A methionine on one helix of the target, the L-rhamnose operon regulatory protein RhaS of Enterobacteriaceae, is a meeting point for several hydrophobic side chains of a 63-residue minibinder.

Target sequence: MDIGEDERFQPAVASSGINSAALSEEILCAAERLLDVMERPLDARILGKQIIREMLYYVLTGPCGGALLALVSRQTHFSLISRVLKRIESQYTENLSVDRLAAEANMSVSAFHHNFKSVTSTSPLQYLKSYRLHKARMLMIHDGMKASAAAMRVGYESASQFSREFKRYFGMTPGEDAARIRTIQGM

Starting binder: SLIESFIETILKLYEQFDPLDDDSAEFFFDDDGGGFSDDIAEIVSQLRSNLSDLRSEVEILRQ

This is the structural model for those sequences.
């Protein structure tokens, strides 16, 4: 994963120049205290969260503060989008709407599109299409399933739509791809 | 980088508490309460490794 490719992150100067000397001794000592506390379950339960907050505060107020802010913003949206990705992976055969996915992420549709693309580099609908196409391709390769049957299995209502989208995504029709894969594996 | 790995590990551990109900302790410890869950133990192990690497790099950079 490359943090520096997103325009919303801090300028590359800050990210490319960060070295170990940018972490203060206070942060490293707090991390050592955290590790000591983690050896005793009751102490960890009571004190662990507070020590972590202390470390995050020192990072935020120090030279690495911009990097921390970028990571925190990404982690918050990442966790919400990750839940949506798991939903897609378990229910990709169903008719999933962007409105429902956005609601489950507690976001407006506009914010959902923006954050989903930030995390995955693609739109929600394109992600679903690619997931279905890859699953159908595996069914054709591993199970010997015909393209029309694979299309229906992964949630396409039309074999002709599946073939067009498959060709757009993979560069060749399902039949051409299966023949090519057999040739490569047989050689 | 080492610094980015360290910060990411801290954030992963922090997310185990946050957003906290009081129930994050149940995830934090195994079902029997005798030790950390496997997920938390792995994060702690990664943090220990990150810190060791950072200490070594700081010593190398020192005059």
């Amino acid at each position: 994963m490359d943090i520096g490719e997103d325009e919303r992150f801090q300028p590359a100067v800050a990210s490319s120049g960060i070295n170990s000397a940018a972490l203060s001794e206070e942060i490293l000592c707090a991390a050592e205290r955290l590790l000591d506390v983690m050896e005793r379950p009751l102490d960890a339960r009571i004190l662990g969260k507070q020590i972590i907050r202390e470390m995050l505060y020192y990072v935020l107020t120090g030279p690495c503060g911009g990097a921390l802010l970028a990571l925190v913003s990404r982690q918050t949206h990442f966790s919400l989008i990750s839940r949506v990705l798991k939903r897609i992976e378990s229910q990709y055969t169903e008719n999933l709407s962007v409105d429902r996915l956005a609601a489950e992420a507690n976001m407006s549709v506009s914010a959902f599109h923006h954050n989903f693309k930030s995390v995955t580099s693609t739109s929600p609908l394109q992600y679903l299409k690619s997931y279905r196409l890859h699953k159908a391709r595996m069914l054709m390769i591993h199970d010997g399933m015909k393209a029309s049957a694979a299309a229906m299995r992964v949630g396409y209502e039309s074999a002709s739509q599946f073939s067009r989208e498959f060709k757009r995504y993979f560069g060749m029709t399902p039949g051409e791809d299966a023949a090519r894969i057999r040739t490569i594996q047989g050689m | 980088s080492l610094i980015e790995s360290f910060i990411e590990t801290i954030l992963k551990l922090y997310e185990q508490f946050d957003p906290l109900d009081d129930d994050s302790a149940e995830f934090f410890f195994d079902d029997d309460g005798g030790g950390f869950s496997d997920d938390i133990a792995e994060i702690v192990s990664q943090l220990r490794s990150n810190l060791s690497d950072l200490r070594s790099e700081v010593e190398i950079l020192r005059q």

That methionine, target M38, touches binder F28, F36 and V44. The binder's first helix lies along target I52, L56 and L71, and its third along target L28 and L35. All structures and outcomes here are computed, so they forecast binding and do not measure it. Each variant is compared with the baseline, the best design so far.

The variant with F to Y at positions 17 and 36 shows better predicted binding. Y17, on the first helix, keeps the packing against target G48, K49 and I52 and adds a hydrogen bond to the A44 backbone. Y36, in a loop, gains one to the target M38 backbone. Either new hydroxyl could account for the gain, and both edits enter the baseline.

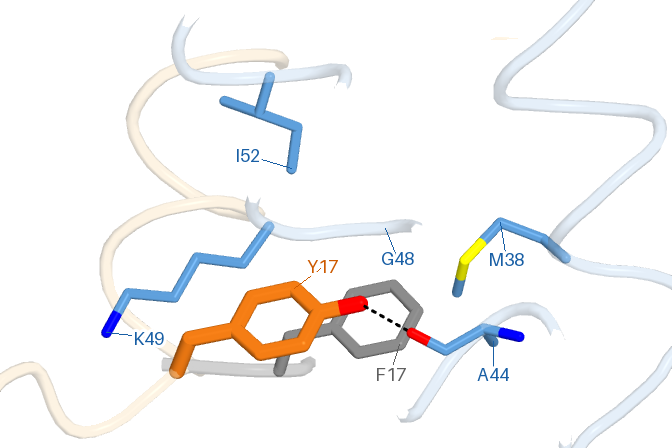
F to Y at position 17 near target A44 and I52, with the old side chain gray, the new orange and the target blue. Only one of the repeated predictions is pictured each time, with dashes for its possible hydrogen bonds; the description keeps to bonds found in a majority of the models.

With E to Q at position 8 and Y to W at position 14, the binder is expected to associate about as readily as before. Q8 drops the contact with target L71. W14 still covers target K49, I52, R53 and L56 but loses a hydrogen bond to R53, suggesting that aromatic packing matters more here. The baseline stands.

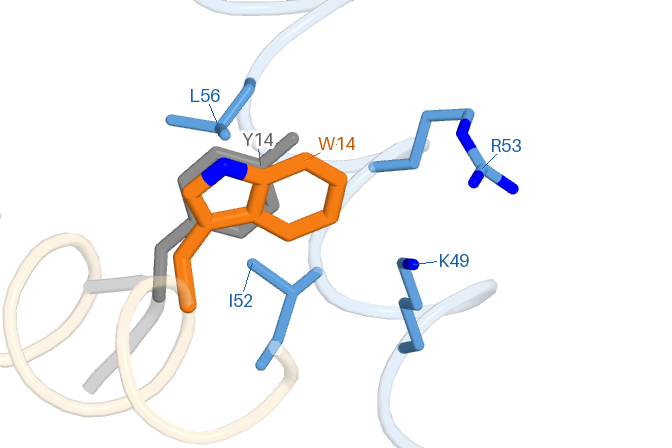
Y to W at position 14 beside target K49, I52, R53 and L56.

Introducing I to T at position 7 and L to F at position 54 sharply lowers predicted affinity, leaving no reliable placement of the binder. I7 lay against target V59, L68 and L71, and L54 against target L23 and L28. Threonine may be too polar for the former patch, or phenylalanine too bulky for the latter.

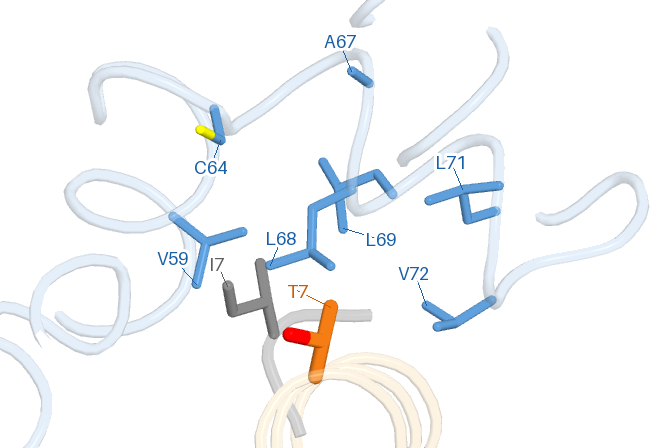
I to T at position 7 among target V59, L68 and L71.

With F to L at position 27 and L to E at position 47, modelled interaction is strongly disfavoured, and the binding geometry is uncertain. F27 touched target S110 and A111. L47, on the third helix, met target L34 and L35, where burying a charge would probably be costly.

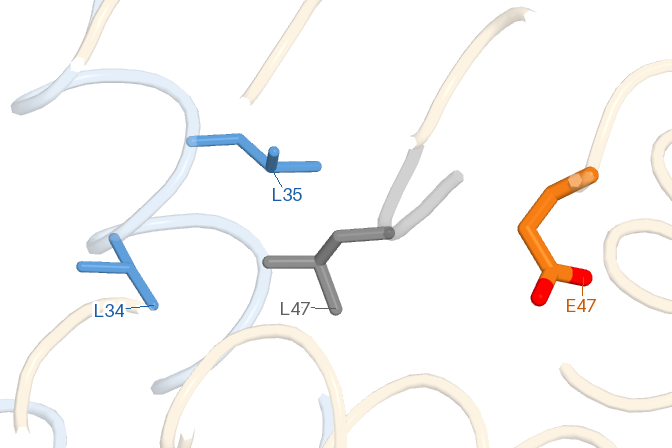
L to E at position 47, laid onto the earlier pose beside target L34 and L35.

The variant with Y to W at position 17 and R to Y at position 48 shows far poorer predicted binding and no dependable pose. Tryptophan lacks the hydroxyl that likely bonds to target A44, while tyrosine replaces a flexible, charged chain lying on target L35. Either could be responsible.

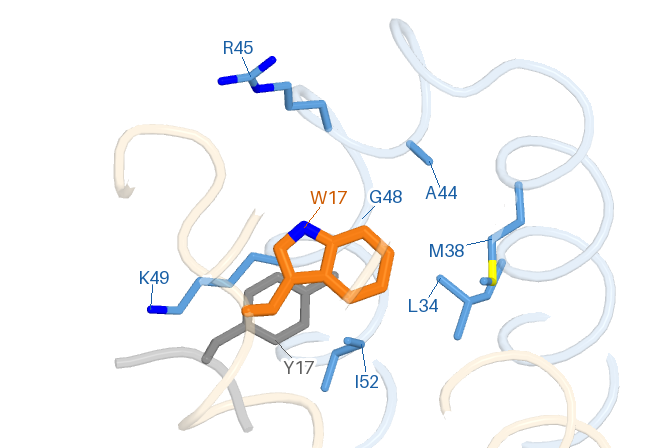
Y to W at position 17 near target A44, G48, K49 and I52.

With E to I at position 15 and L to F at position 20, the binder is expected to associate less readily. Position 15 trades target H77 for Q75, and loop position 20 makes no lasting contact as either residue. Binder L11 also leaves target L56, so the cost may be indirect.

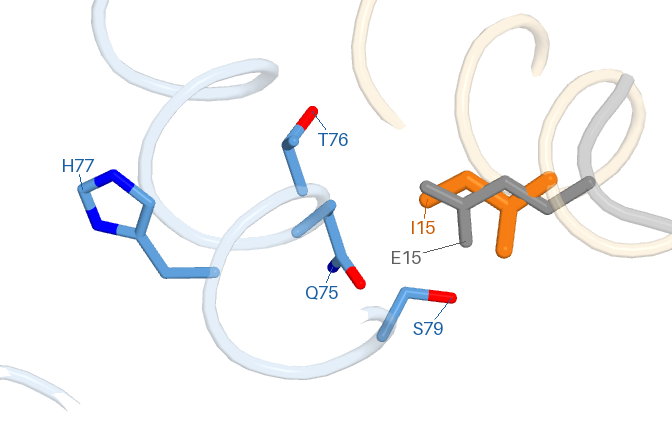
E to I at position 15 near target Q75 and H77.

Introducing E to Q at position 15 and V to M at position 44 lowers predicted affinity. Q15 gives up target H77 and only grazes Q75. M44 reaches target L35 as well as M38, but the added packing evidently does not rescue the pair.

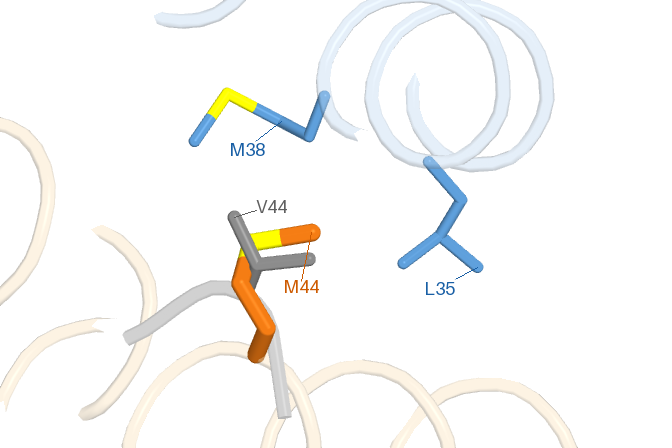
V to M at position 44 beside target L35 and M38.

With I to L at position 3 and L to Q at position 11, computed interaction is strongly disfavoured, and no convincing complex emerges. I3 touched target S20 and L23, and L11 target L56 and V72. Placing a polar amide on that hydrophobic surface is the likelier culprit.

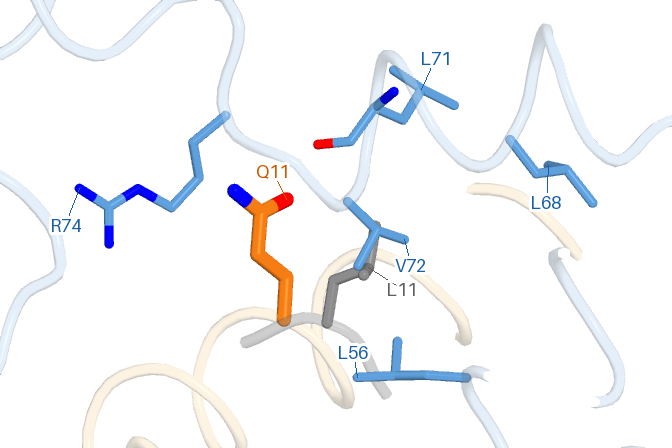
L to Q at position 11 near target L56, L68 and V72.

The variant with F to Y at position 6 and L to V at position 61 shows poorer predicted binding. Position 61 remains peripheral, but Y6 loses the phenylalanine's hold on target I27 and A31. The binder shifts, drawing its I10 and L11 off target L56. This nonpolar spot perhaps offers a hydroxyl no partner.

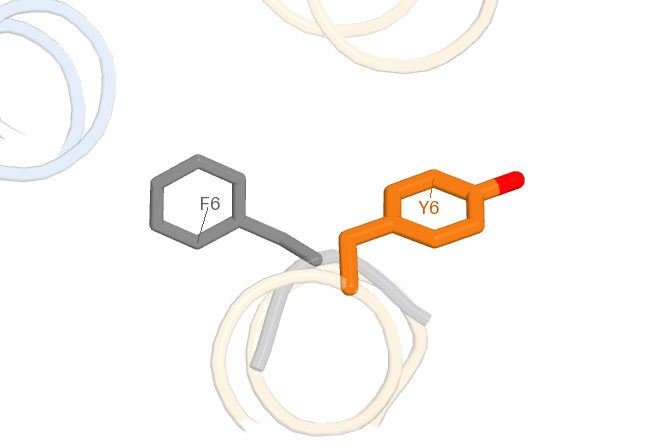
F to Y at position 6, with the old binder laid onto the new pose.

With L to F at position 13 and F to M at position 29, association is expected to be weaker. F13 adds target L34 to its I52 contact, and M29 still meets target P41. However, binder Y17 loses its hydrogen bond and L11 leaves target L56, possibly because the larger F13 nudges their helix.

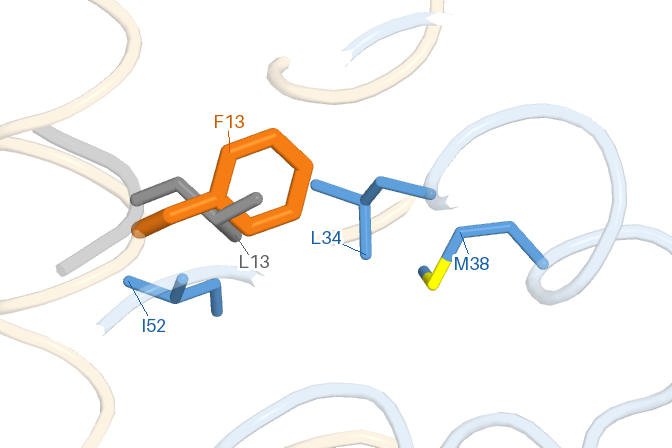
L to F at position 13 near target L34, M38 and I52.

Introducing E to L at position 15 and L to F at position 47 lowers predicted affinity. L15 moves from target H77 to Q75. F47 extends beyond target L34 and L35 to A31 and M55, while binder L11 and L13 lose contacts. The ring may prop the first helix away.

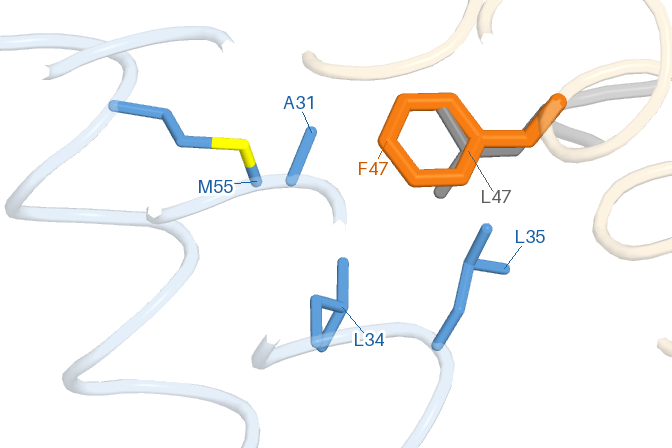
L to F at position 47 among target A31, L34, L35 and M55.

With I to D at position 7 and Q to E at position 16, modelled interaction is strongly disfavoured, with no trustworthy pose. Q16 had no regular partner, so suspicion falls on the carboxylate introduced beside target V59, L68 and L71.

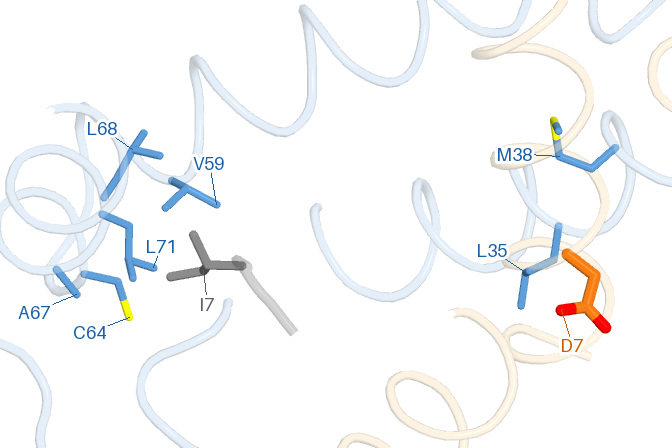
I to D at position 7, laid onto the earlier pose near target V59, L68 and L71.

The variant with E to I at position 15 and Y to P at position 36 shows far poorer predicted binding and cannot be placed with confidence. Proline removes the ring and hydroxyl that engaged target M38 and may reshape the loop. The isoleucine earlier accompanied a milder loss, which points toward the proline.

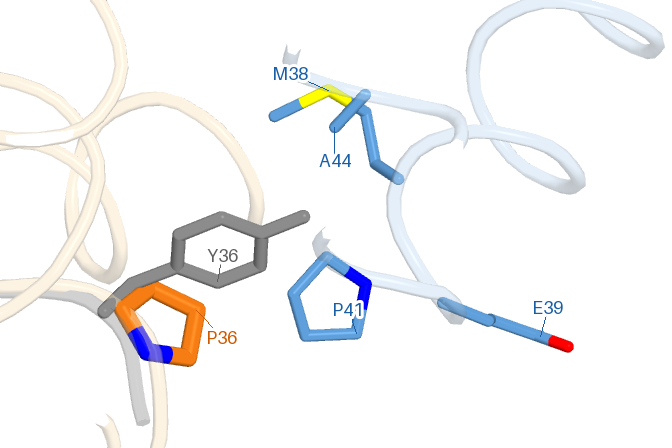
Y to P at position 36, laid onto the earlier pose near target M38 and A44.

With D to E at position 18 and V to I at position 58, the binder is expected to associate more readily. D18 touched target H114 and S118, whereas the longer E18 forms a salt bridge with target K49. I58 reaches target S20, which valine did not consistently do in the baseline. Extra reach plausibly helps at either site, and both edits are kept.

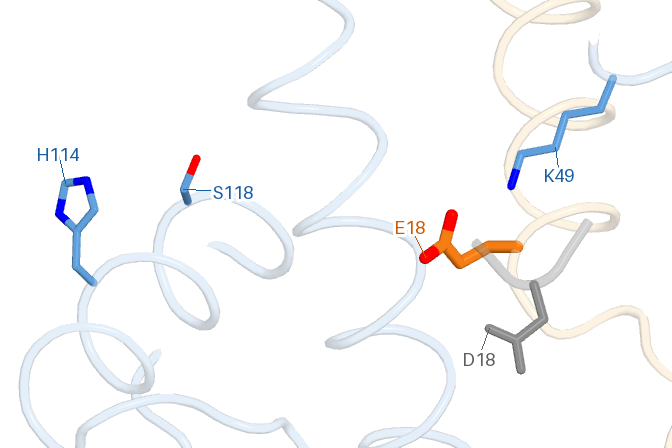
D to E at position 18 with target K49, H114 and S118.

Introducing I to T at position 3 and L to Y at position 11 raises predicted affinity. T3 exchanges some packing for hydrogen bonds to the backbone of target N19 and S20. Y11 leaves target L68, keeps L71 and V72, and adds Q75, perhaps suiting this partly polar edge. Binder E18 now meets target K49 through a backbone hydrogen bond instead of the salt bridge. This becomes the baseline.

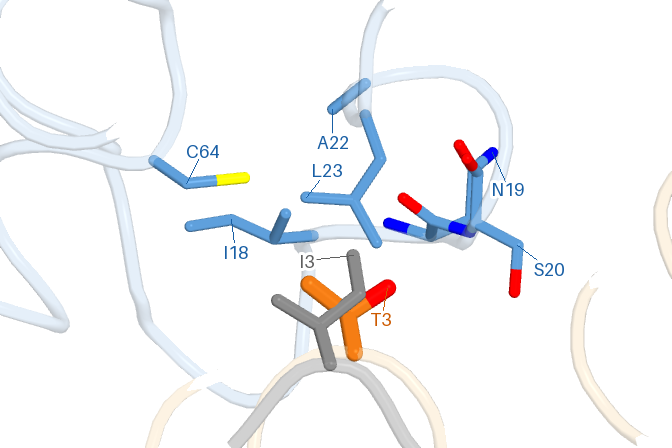
I to T at position 3 near target N19, S20 and L23.

With T to I at position 3 and I to L at position 7, computed interaction is essentially unaffected. I3 replaces the hydrogen bonds with packing, and L7 keeps target V59 while swapping C64 and L68 for A67. Threonine therefore seems dispensable, unless the edits offset each other. The baseline is retained.

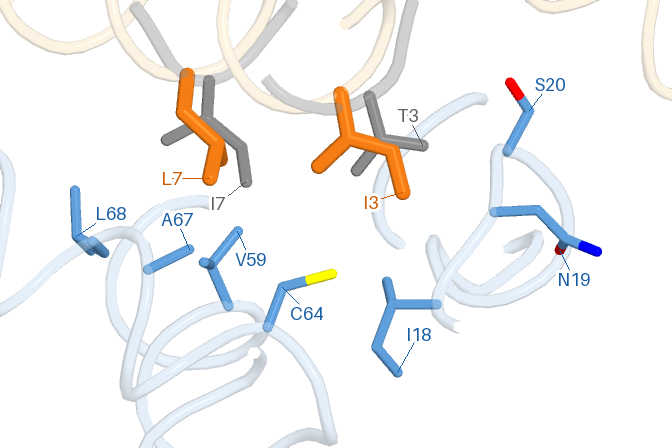
T to I at position 3 and I to L at position 7 near target N19, S20, V59 and A67.

The variant with L to F at positions 47 and 51 shows far poorer predicted binding. F47 spreads from target L35 to A31, L34 and M55, and F51 adds target L35 to L28, A31 and E32. Yet salt bridges from binder D22 to target R45 and binder R55 to target E25 disappear, suggesting that the rings crowd the interface.

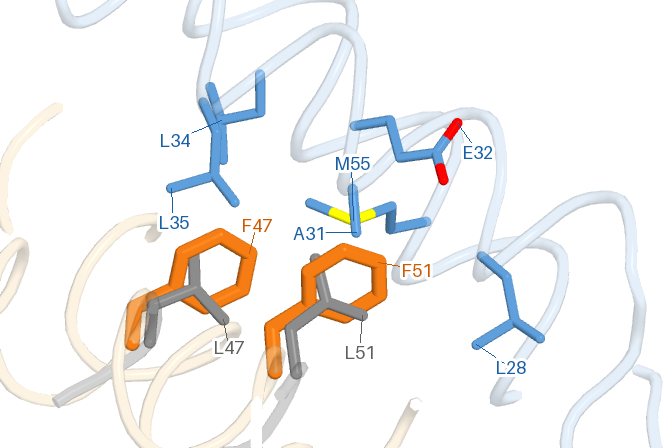
L to F at positions 47 and 51 near target L28, A31, L35 and M55.

With Q to L at position 16 and L to F at position 51, association is expected to be much weaker. Position 16 stays clear of the target. F51 again adds target L35, while binder F6 leaves target I27 and binder I10 leaves target I52. Excess bulk at position 51 is the probable cause.

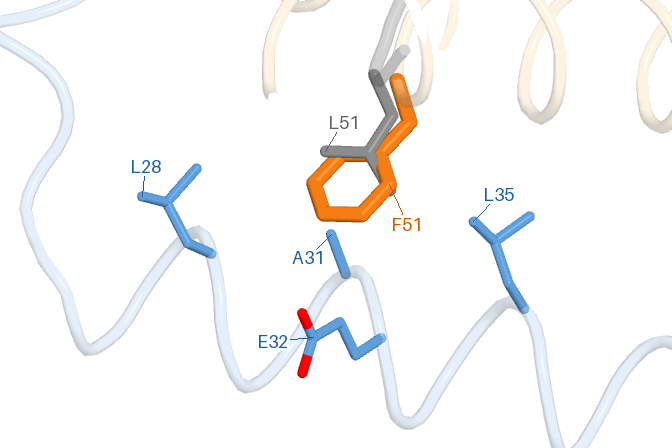
L to F at position 51 beside target L28, A31, E32 and L35.

The best design overall carries T3, Y11, Y17, E18, Y36 and I58. It is predicted to bind far better than the starting binder, with a confidently modelled interface.

Final binder: SLTESFIETIYKLYEQYEPLDDDSAEFFFDDDGGGYSDDIAEIVSQLRSNLSDLRSEIEILRQ

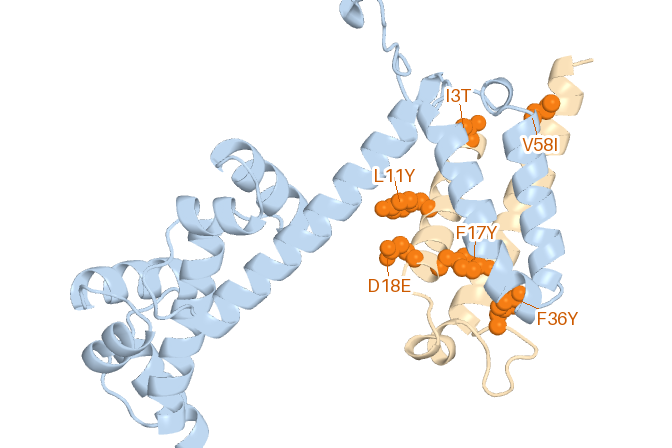
The final complex, with the target pale blue, the binder pale orange and changed side chains as orange spheres.

The predictions favour a hydrophobic core of moderate bulk: phenylalanine at binder position 6, aliphatic side chains at 7, 10 and 13, an aromatic ring at 14, and leucines at 47, 51 and 54. Around it, they favour tyrosines at 17 and 36 that bond to the backbone of target A44 and M38, tyrosine at 11, threonine or isoleucine at 3, and E18 together with I58. Binder D22, R48 and R55 supply salt bridges to target R45, E39, and E25 and E32, respectively.

The predictions argue against polar or charged residues at 7 and 47, glutamine at 11, proline at 36, replacing E15, and phenylalanine at 13, 47 or 51. Because the edits came in pairs, each preference remains an inference.